# Designing a minibinder against a bacterial alpha/beta hydrolase

The target was a bacterial alpha/beta fold hydrolase, or possibly one domain of it. The site was a largely hydrophobic surface, made of an exposed beta strand and the helices and loops on either side.

Target sequence: MNSIITISSDNALLATEIVGAGEPVVFLHANVCDRRMWQEQMRSIGATHKAIAYDRRGFGQTVSVPESFSGLADLLAVLDAVVEGRPAILIGCSLGGRIALDVALHHPARVRALILVAPNVTGAPNPTYTAEVQALVVKANEVEASRDLTHLSRIKARLWLDGPLASEGRVAGTARILFHEMYGTAMRS

Starting minibinder, 87 residues: MADVEAVVERLREAGYEVEEVPVYDDDGEEVAMVLDATHPDAEDEDDGLPILVVEQQEGPDPAEQLHKVRHVLETVYGLPESALIAV

Co-folded model of the target and the binder:
């Protein structure tokens, strides 16, 4: 049984999904996605844990207005609302990983443990890519500048869905459709 | 692993002492790094923060590599492997 609620943080209404009960596990999505990137994990983990995922401002179903905000403060608002002072396992991808790590450093009593998937880290050096991967990154930047959104979505899927050195299209079906829906939503915001 | 280095540096800048514990799959291949981060103000060794870093995958099947961390998920985090299931 899924439950979707909204959690206020300043003037934002953070769309938050909760599945199950028990030890809290909070999922933080990557910058090109929304909480739905975690939907299979949410379903599976929710069978034995309290699984939580929310859409950050500018993504998914979260409603917000222009204002000064911090991703750290928004995550704390989610924790205050749904885990009631219990320390949580935080699982974050990319920018979601940066937010999770920052909360753990500033508020260690709120965090039981971290799982960081390809995390973005404040102050980290630029990544080093193989020539083949770097070529896709350069191409994505060129296509983004030209506003060819269909081509951009395809390149982003090669980079972030299929894996840049794997066969294009290896991840197919519902997962591929969802990726393009999430990315399309992020681009319109 | 470059993602691990970045995380460790950030932790050390914040004053944490970090022990790096590599994780190996059944074939003896390193697939992940578990960090045990301890702040100097902690009362004992059991106050550490376990951190699993899953590096950005550049191989032909990044999702399959995530399945290899299931031992850590189960034994360190008490989570099923589906917490990081890749397709």

All structures and binding effects described here came from calculation, not experiment.

In the starting model, the binder's strand 3 ran alongside the target strand, with P50, L52 and V54 making backbone hydrogen bonds to the target stretch from L114 to A118. On one side, binder helix 1 lay against target L101, L105, P119 and V121. On the other, helix 2 and the loop after it reached target I45, H49, A113 and I115. Each variant was built on the current lead, the best design up to that point, and compared with it. Swaps are named by their position in the binder.

## The binder's two helices

A63L, in helix 2, left predicted binding essentially unchanged. Neither alanine nor leucine kept in contact with the target, so the extra hydrophobic surface apparently had no partner. Elsewhere, binder L79 lost its contact with target I89. The starting design remained the current lead.

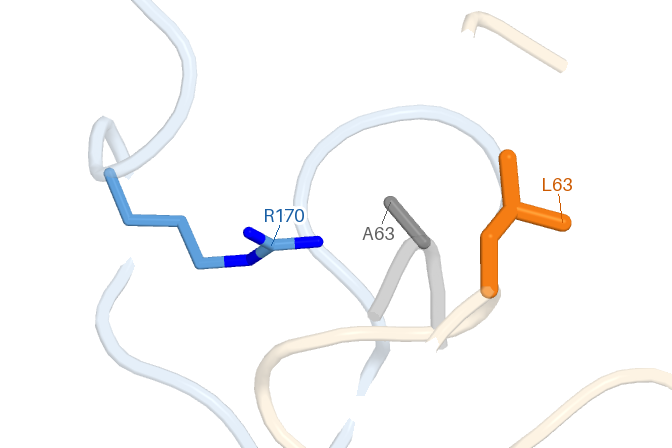
A63L is shown near target R170, with the old side chain in gray, the new one in orange and target residues in blue. Each close-up shows one of several predicted models, with close polar atoms joined by dashes; only those that persist from model to model count as bonds in the text.

The variant V7S/P60R ranked worse and was dropped. In helix 1, V7 had nestled against target L101 and L116, whereas serine only grazed them. In the loop before helix 2, P60 had brushed target L165 and A166, and arginine found no lasting partner. Binder D3 also left target P119, and binder R10 came near the like charge of target R98. Placing a small polar group against leucines was a plausible cost, although the two swaps were not tested separately.

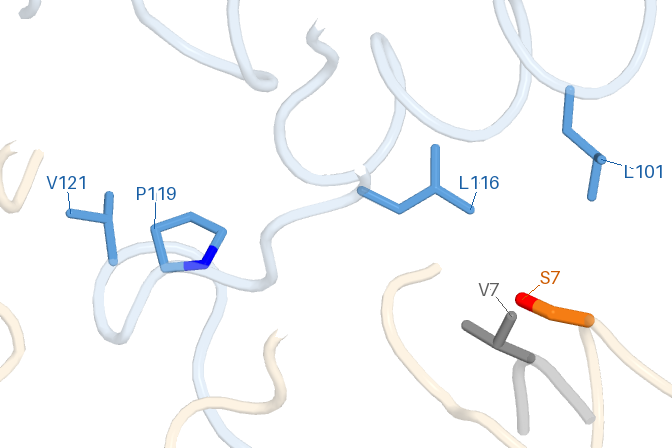
V7S is shown with target L101, L116, P119 and V121.

## Strand 3 and its neighbours

With A14S/L49T, predicted affinity was lower, and neither swap was kept. Serine at 14, in helix 1, made fuller contact with target L105 than alanine had. Threonine at 49, in strand 3, kept leucine's light contacts with target V111, R112 and A113 but no longer reached A104 or L114. Binder L11, Y16 and H39 gained contacts, while R10 lost target L101. The design may have suffered from trading nonpolar groups for hydroxyls along a hydrophobic surface.

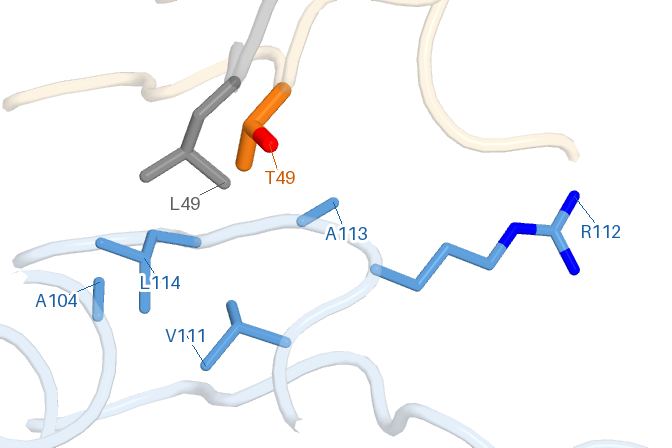
L49T is shown with target A104, V111, R112, A113 and L114.

I51R/L79Y was strongly disfavored by the calculation and was discarded. In the current lead, I51 of strand 3 rested on target L114 and L116, and L79, in the loop after helix 2, lay against target H49 and I89. The variant could not be placed reliably on the target, so its contacts were unknown. Burying a charge among leucines or crowding the loop with a large ring could each have been responsible.

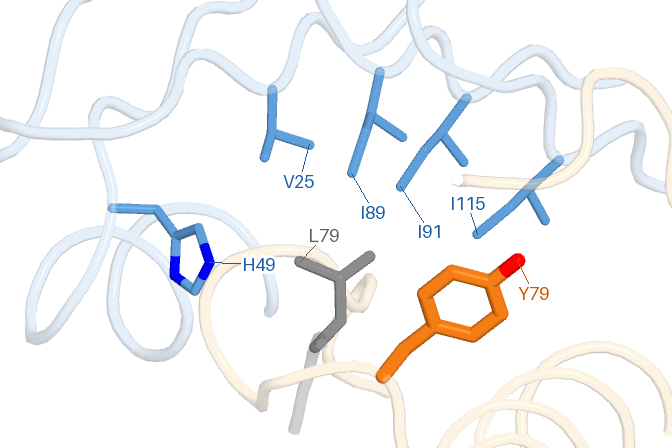
L79Y is laid onto the earlier design's pose, beside target V25, H49, I89, I91 and I115.

The single swap L52Y reduced predicted binding, so leucine stayed. Tyrosine preserved both the backbone hydrogen bonds to target L114 and L116 and the side-chain contact with target I115. The contacts therefore did not explain the result, though a rigid, polar-tipped ring may have fitted this strand position less well than leucine.

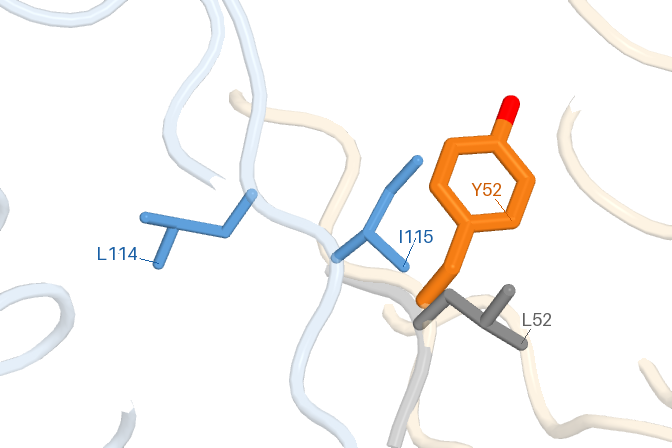
L52Y is shown with target L114 and I115.

## Around the start of helix 2

P60K/P62I improved predicted binding and became the current lead. Lysine at 60 gave up proline's faint contacts and formed no stable ones of its own. At the start of helix 2, P62 had only skimmed target D162, G163 and R170, but isoleucine settled against target M37 and W38 as the binder shifted position. Binder L66 gained target Q41, and P80 moved from target I45 to T48 and H49. A branched hydrocarbon suits methionine and tryptophan, which made I62 the likelier contributor, but no variant isolated it.

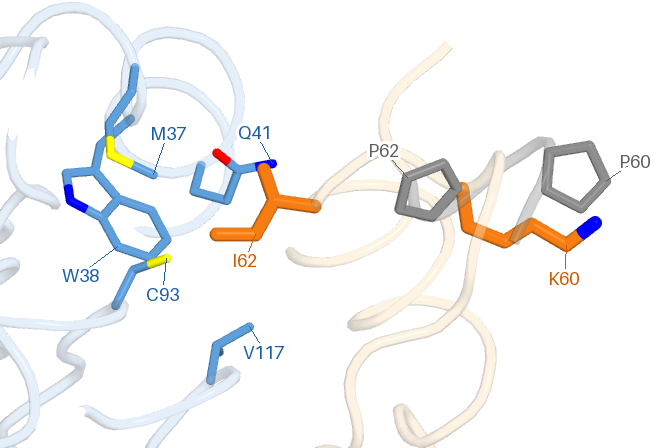
P62I and P60K are shown near target M37, W38, Q41, C93 and V117, with the old binder laid onto the new pose.

A63K was predicted to be harmful and was not retained. Alanine now sat lightly against target E40 and Q41, yet lysine formed no salt bridge with the glutamate, nor any other persistent contact. Binder I62 lost target W38, L66 lost target Q41, and V54 lost target V117. The longer side chain may have unsettled this end of the helix.

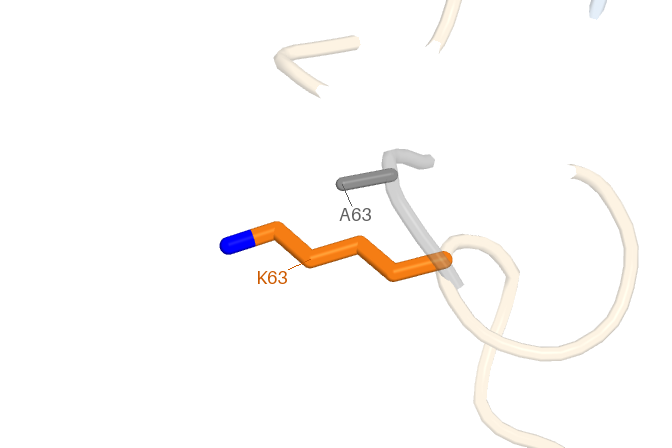
A63K is shown with the old binder laid onto the new pose and no target residue close enough to draw.

## Strand 2 and helix 2

For V34L, in strand 2, predicted affinity was higher, and the swap joined P60K/P62I in the current lead. Neither valine nor leucine made a sustained contact with the target. The gains appeared at binder Y77 in helix 2, which now lay against target I89 and L114 and hydrogen-bonded to the L114 backbone, while binder L79 lost I89. The effect was presumably indirect, perhaps through altered packing within the binder that seated the tyrosine better.

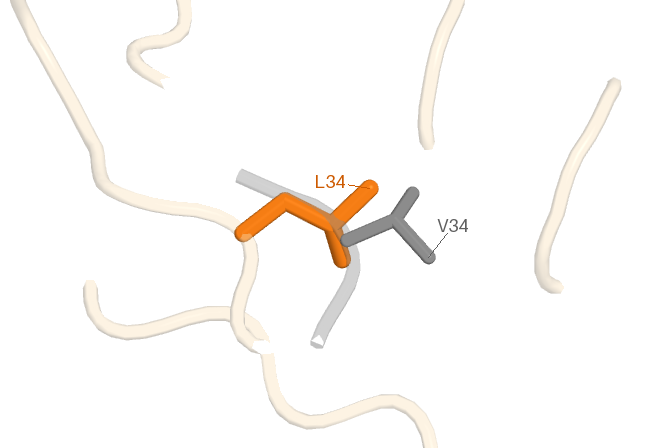
V34L is shown with no target residue close enough to draw.

A63I ranked worse than this lead and was set aside. Isoleucine merely grazed target W38 and Q41, where alanine had grazed E40 and Q41. Despite some gains elsewhere, binder I62 again lost W38, P80 lost target T48, and the backbone of G59 lost its hydrogen bond to target R170. Leucine had been tolerated here before the binder shifted, so the results suggested that the newer pose favored a small residue at 63.

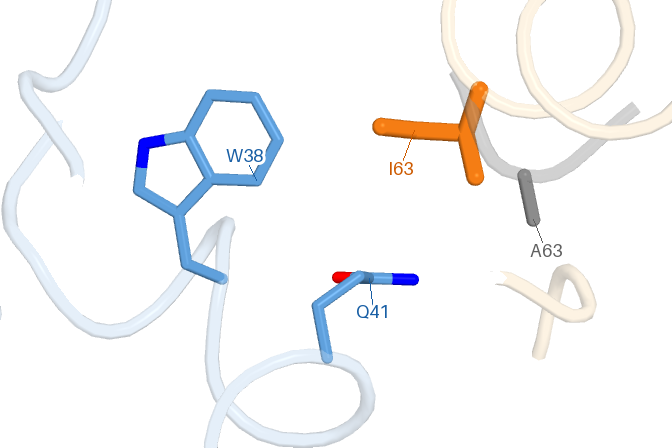
A63I is shown with target W38 and Q41, the old binder laid onto the new pose.

Predicted binding was reduced with D61S/A63I, and the current lead stood. Loop residue D61 had no regular partner, while serine lightly touched target W160, L161, G163 and R170. I63 just reached target M37. Binder E64 formed a salt bridge with target R170 and L66 met target W38, but I62 lost W38 and G59 lost R170. Because A63I had been disfavored alone, the serine's own effect remained uncertain.

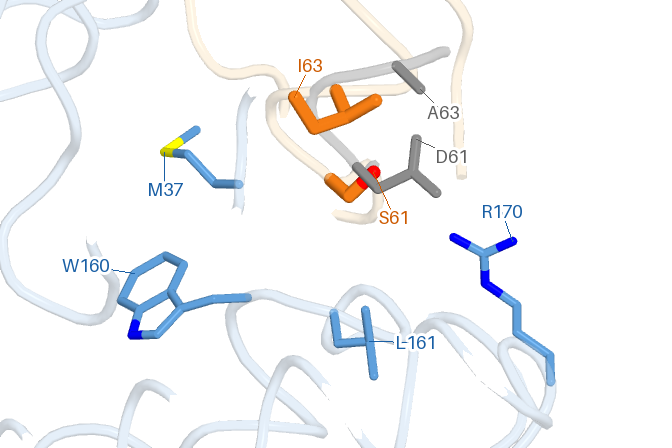
D61S and A63I are shown with target M37, W160, L161 and R170, the old binder laid onto the new pose.

## The paired strands and their flanks

Y16W, in the loop after helix 1, was predicted to be harmless but offered no clear gain, so tyrosine stayed. The larger ring kept the contact with target L105 and extended to target P108, while binder A14 lost L105. This edge of the site seemed to accept either aromatic residue.

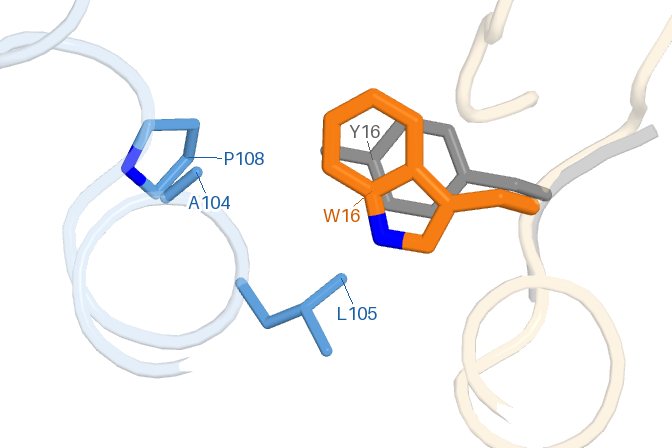
Y16W is shown with target A104, L105 and P108.

The calculation disfavored L73A/Y77D, and both helix 2 swaps were dropped. L73 had rested on target I115, and Y77 had covered target I89, A113, L114 and I115 while hydrogen-bonding to the L114 backbone. Neither replacement maintained contact, and the binder shifted, losing the hold of I62 on target W38. Binder E64 paired with target R170, but that probably could not repay the loss of so much hydrophobic cover.

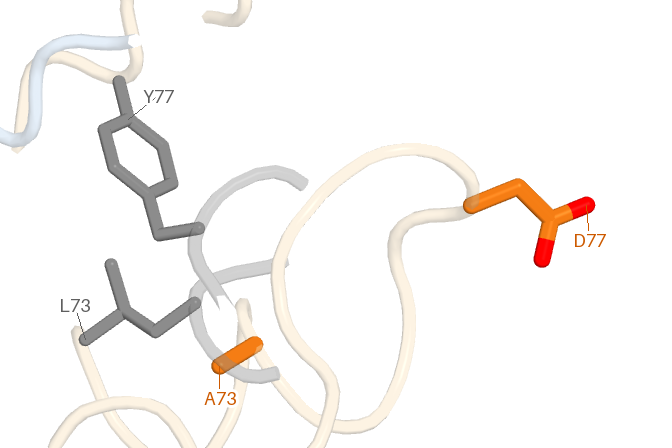
Y77D and L73A are shown with the old binder laid onto the new pose and no target residue close enough to draw.

L52H lowered predicted affinity and was not carried forward. Like tyrosine, histidine kept the strand's backbone hydrogen bonds and the contact with target I115. Farther away, binder D61 gained a salt bridge with target R170 and I62 gained a backbone hydrogen bond with target W160. However, I62 lost target W38, and both G59 and Y77 lost their hydrogen bonds to the target. With two polar rings disfavored, position 52 appeared to prefer an aliphatic side chain.

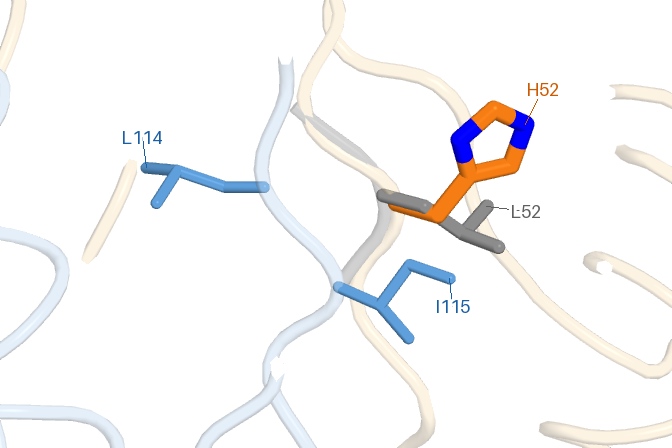
L52H is shown with target L114 and I115.

D3E/L49F made no clear difference to predicted binding, and the current lead was kept. Glutamate in helix 1 lay against target P119 just as aspartate had. Phenylalanine replaced leucine's scattered light touches with a firmer contact on target A104. Binder V7 regained target L101 while A14 lost target L105, so the small gains and losses may have cancelled.

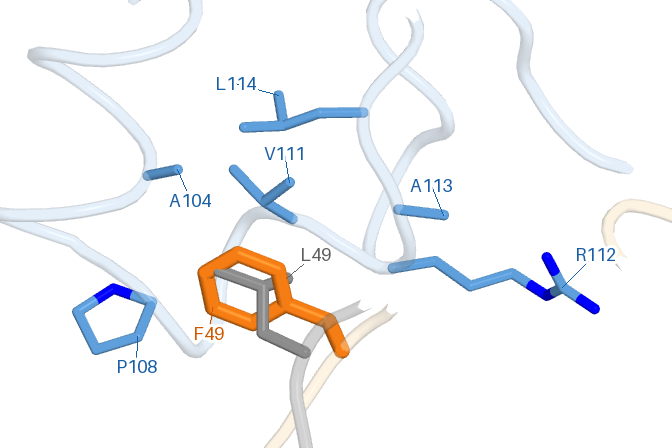
L49F is shown with target A104, P108, V111, R112, A113 and L114.

L52R/L73F ranked far worse and was discarded. Arginine kept the backbone pairing but lost leucine's contact with target I115. Phenylalanine retained I115 and also reached target V25, I45, H49 and I89. The binder shifted, gaining salt bridges from D61 and E64 to target R170, while I62 lost target W38 and Y77 lost target A113. A charge at 52 was a likely liability, given the other swaps there, but the bulkier F73 could also have displaced the binder.

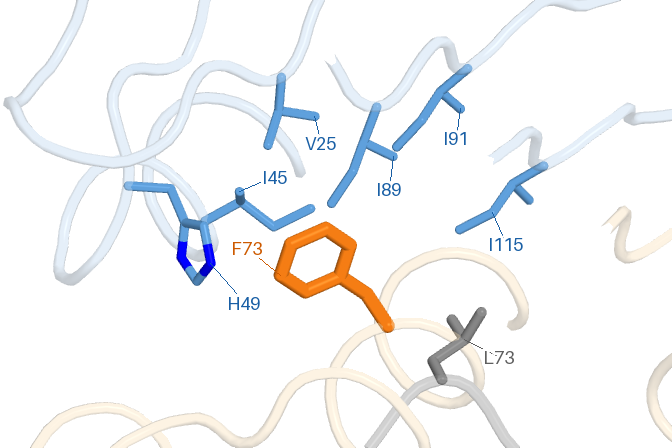
L73F is shown with target V25, I45, H49, I89, I91 and I115.

With I51F/Y77M, predicted affinity was much lower, and neither swap was adopted. Phenylalanine kept target L114 and reached L101 and A104, but gave up isoleucine's contact with L116. Methionine kept target A113 and I115, but lacked tyrosine's contacts with I89 and L114 and its hydrogen bond. Binder R10 and A14 also lost contacts with the target. Both swaps were hydrophobic, which suggested that shape and hydrogen bonding mattered too, though their separate costs were unknown.

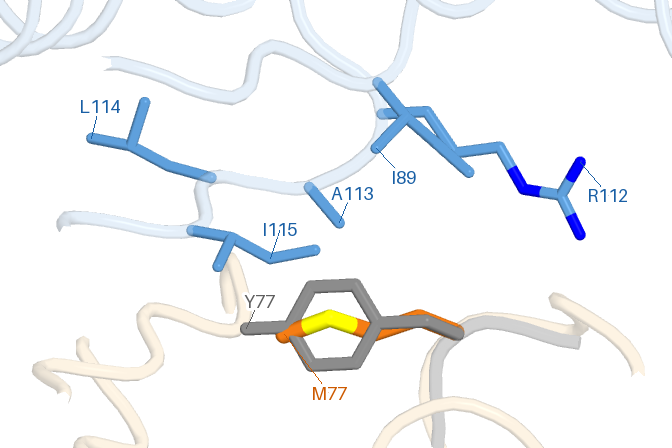
Y77M is shown with target I89, R112, A113, L114 and I115.

## What the target wants from a binder

The best design carried V34L/P60K/P62I. It ranked far better than the start, and its interface was predicted with confidence.

Final sequence: MADVEAVVERLREAGYEVEEVPVYDDDGEEVAMLLDATHPDAEDEDDGLPILVVEQQEGKDIAEQLHKVRHVLETVYGLPESALIAV

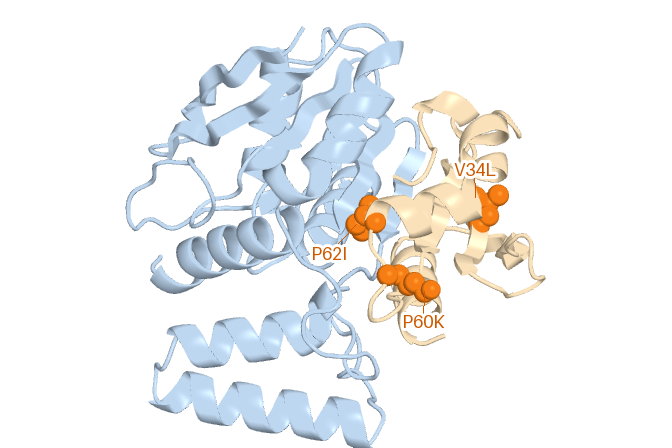
The final complex is shown with the target in pale blue, the binder in pale orange and the side chains that differ from the start as orange spheres.

The predictions favored a binder strand paired through P50, L52 and V54 with the target backbone from L114 to A118. Its side chains did best when aliphatic, with I51 against target L114 and L116, and L52 against target I115. Leucine at 52 outranked tyrosine and histidine even though the backbone pairing survived.

On one flank, the favored designs covered target L101, L105 and L116 with V7, the long side chain of R10 and an aromatic residue at 16. On the other, they placed L73 against target I115, Y77 across target I89 and L114 with its hydrogen bond, and I62 against target M37 and W38. Several of these preferences rested on paired swaps and were therefore less certain. Leucine at 34 was predicted to help from outside the interface, while positions 3, 16 and 49 tolerated larger residues of similar character.

The calculations disfavored variants that put polar or charged groups on these hydrophobic patches, and those with lysine or isoleucine at 63 in the final pose. New salt bridges to target R170 never rescued the ranking of a variant in which I62 had lost target W38.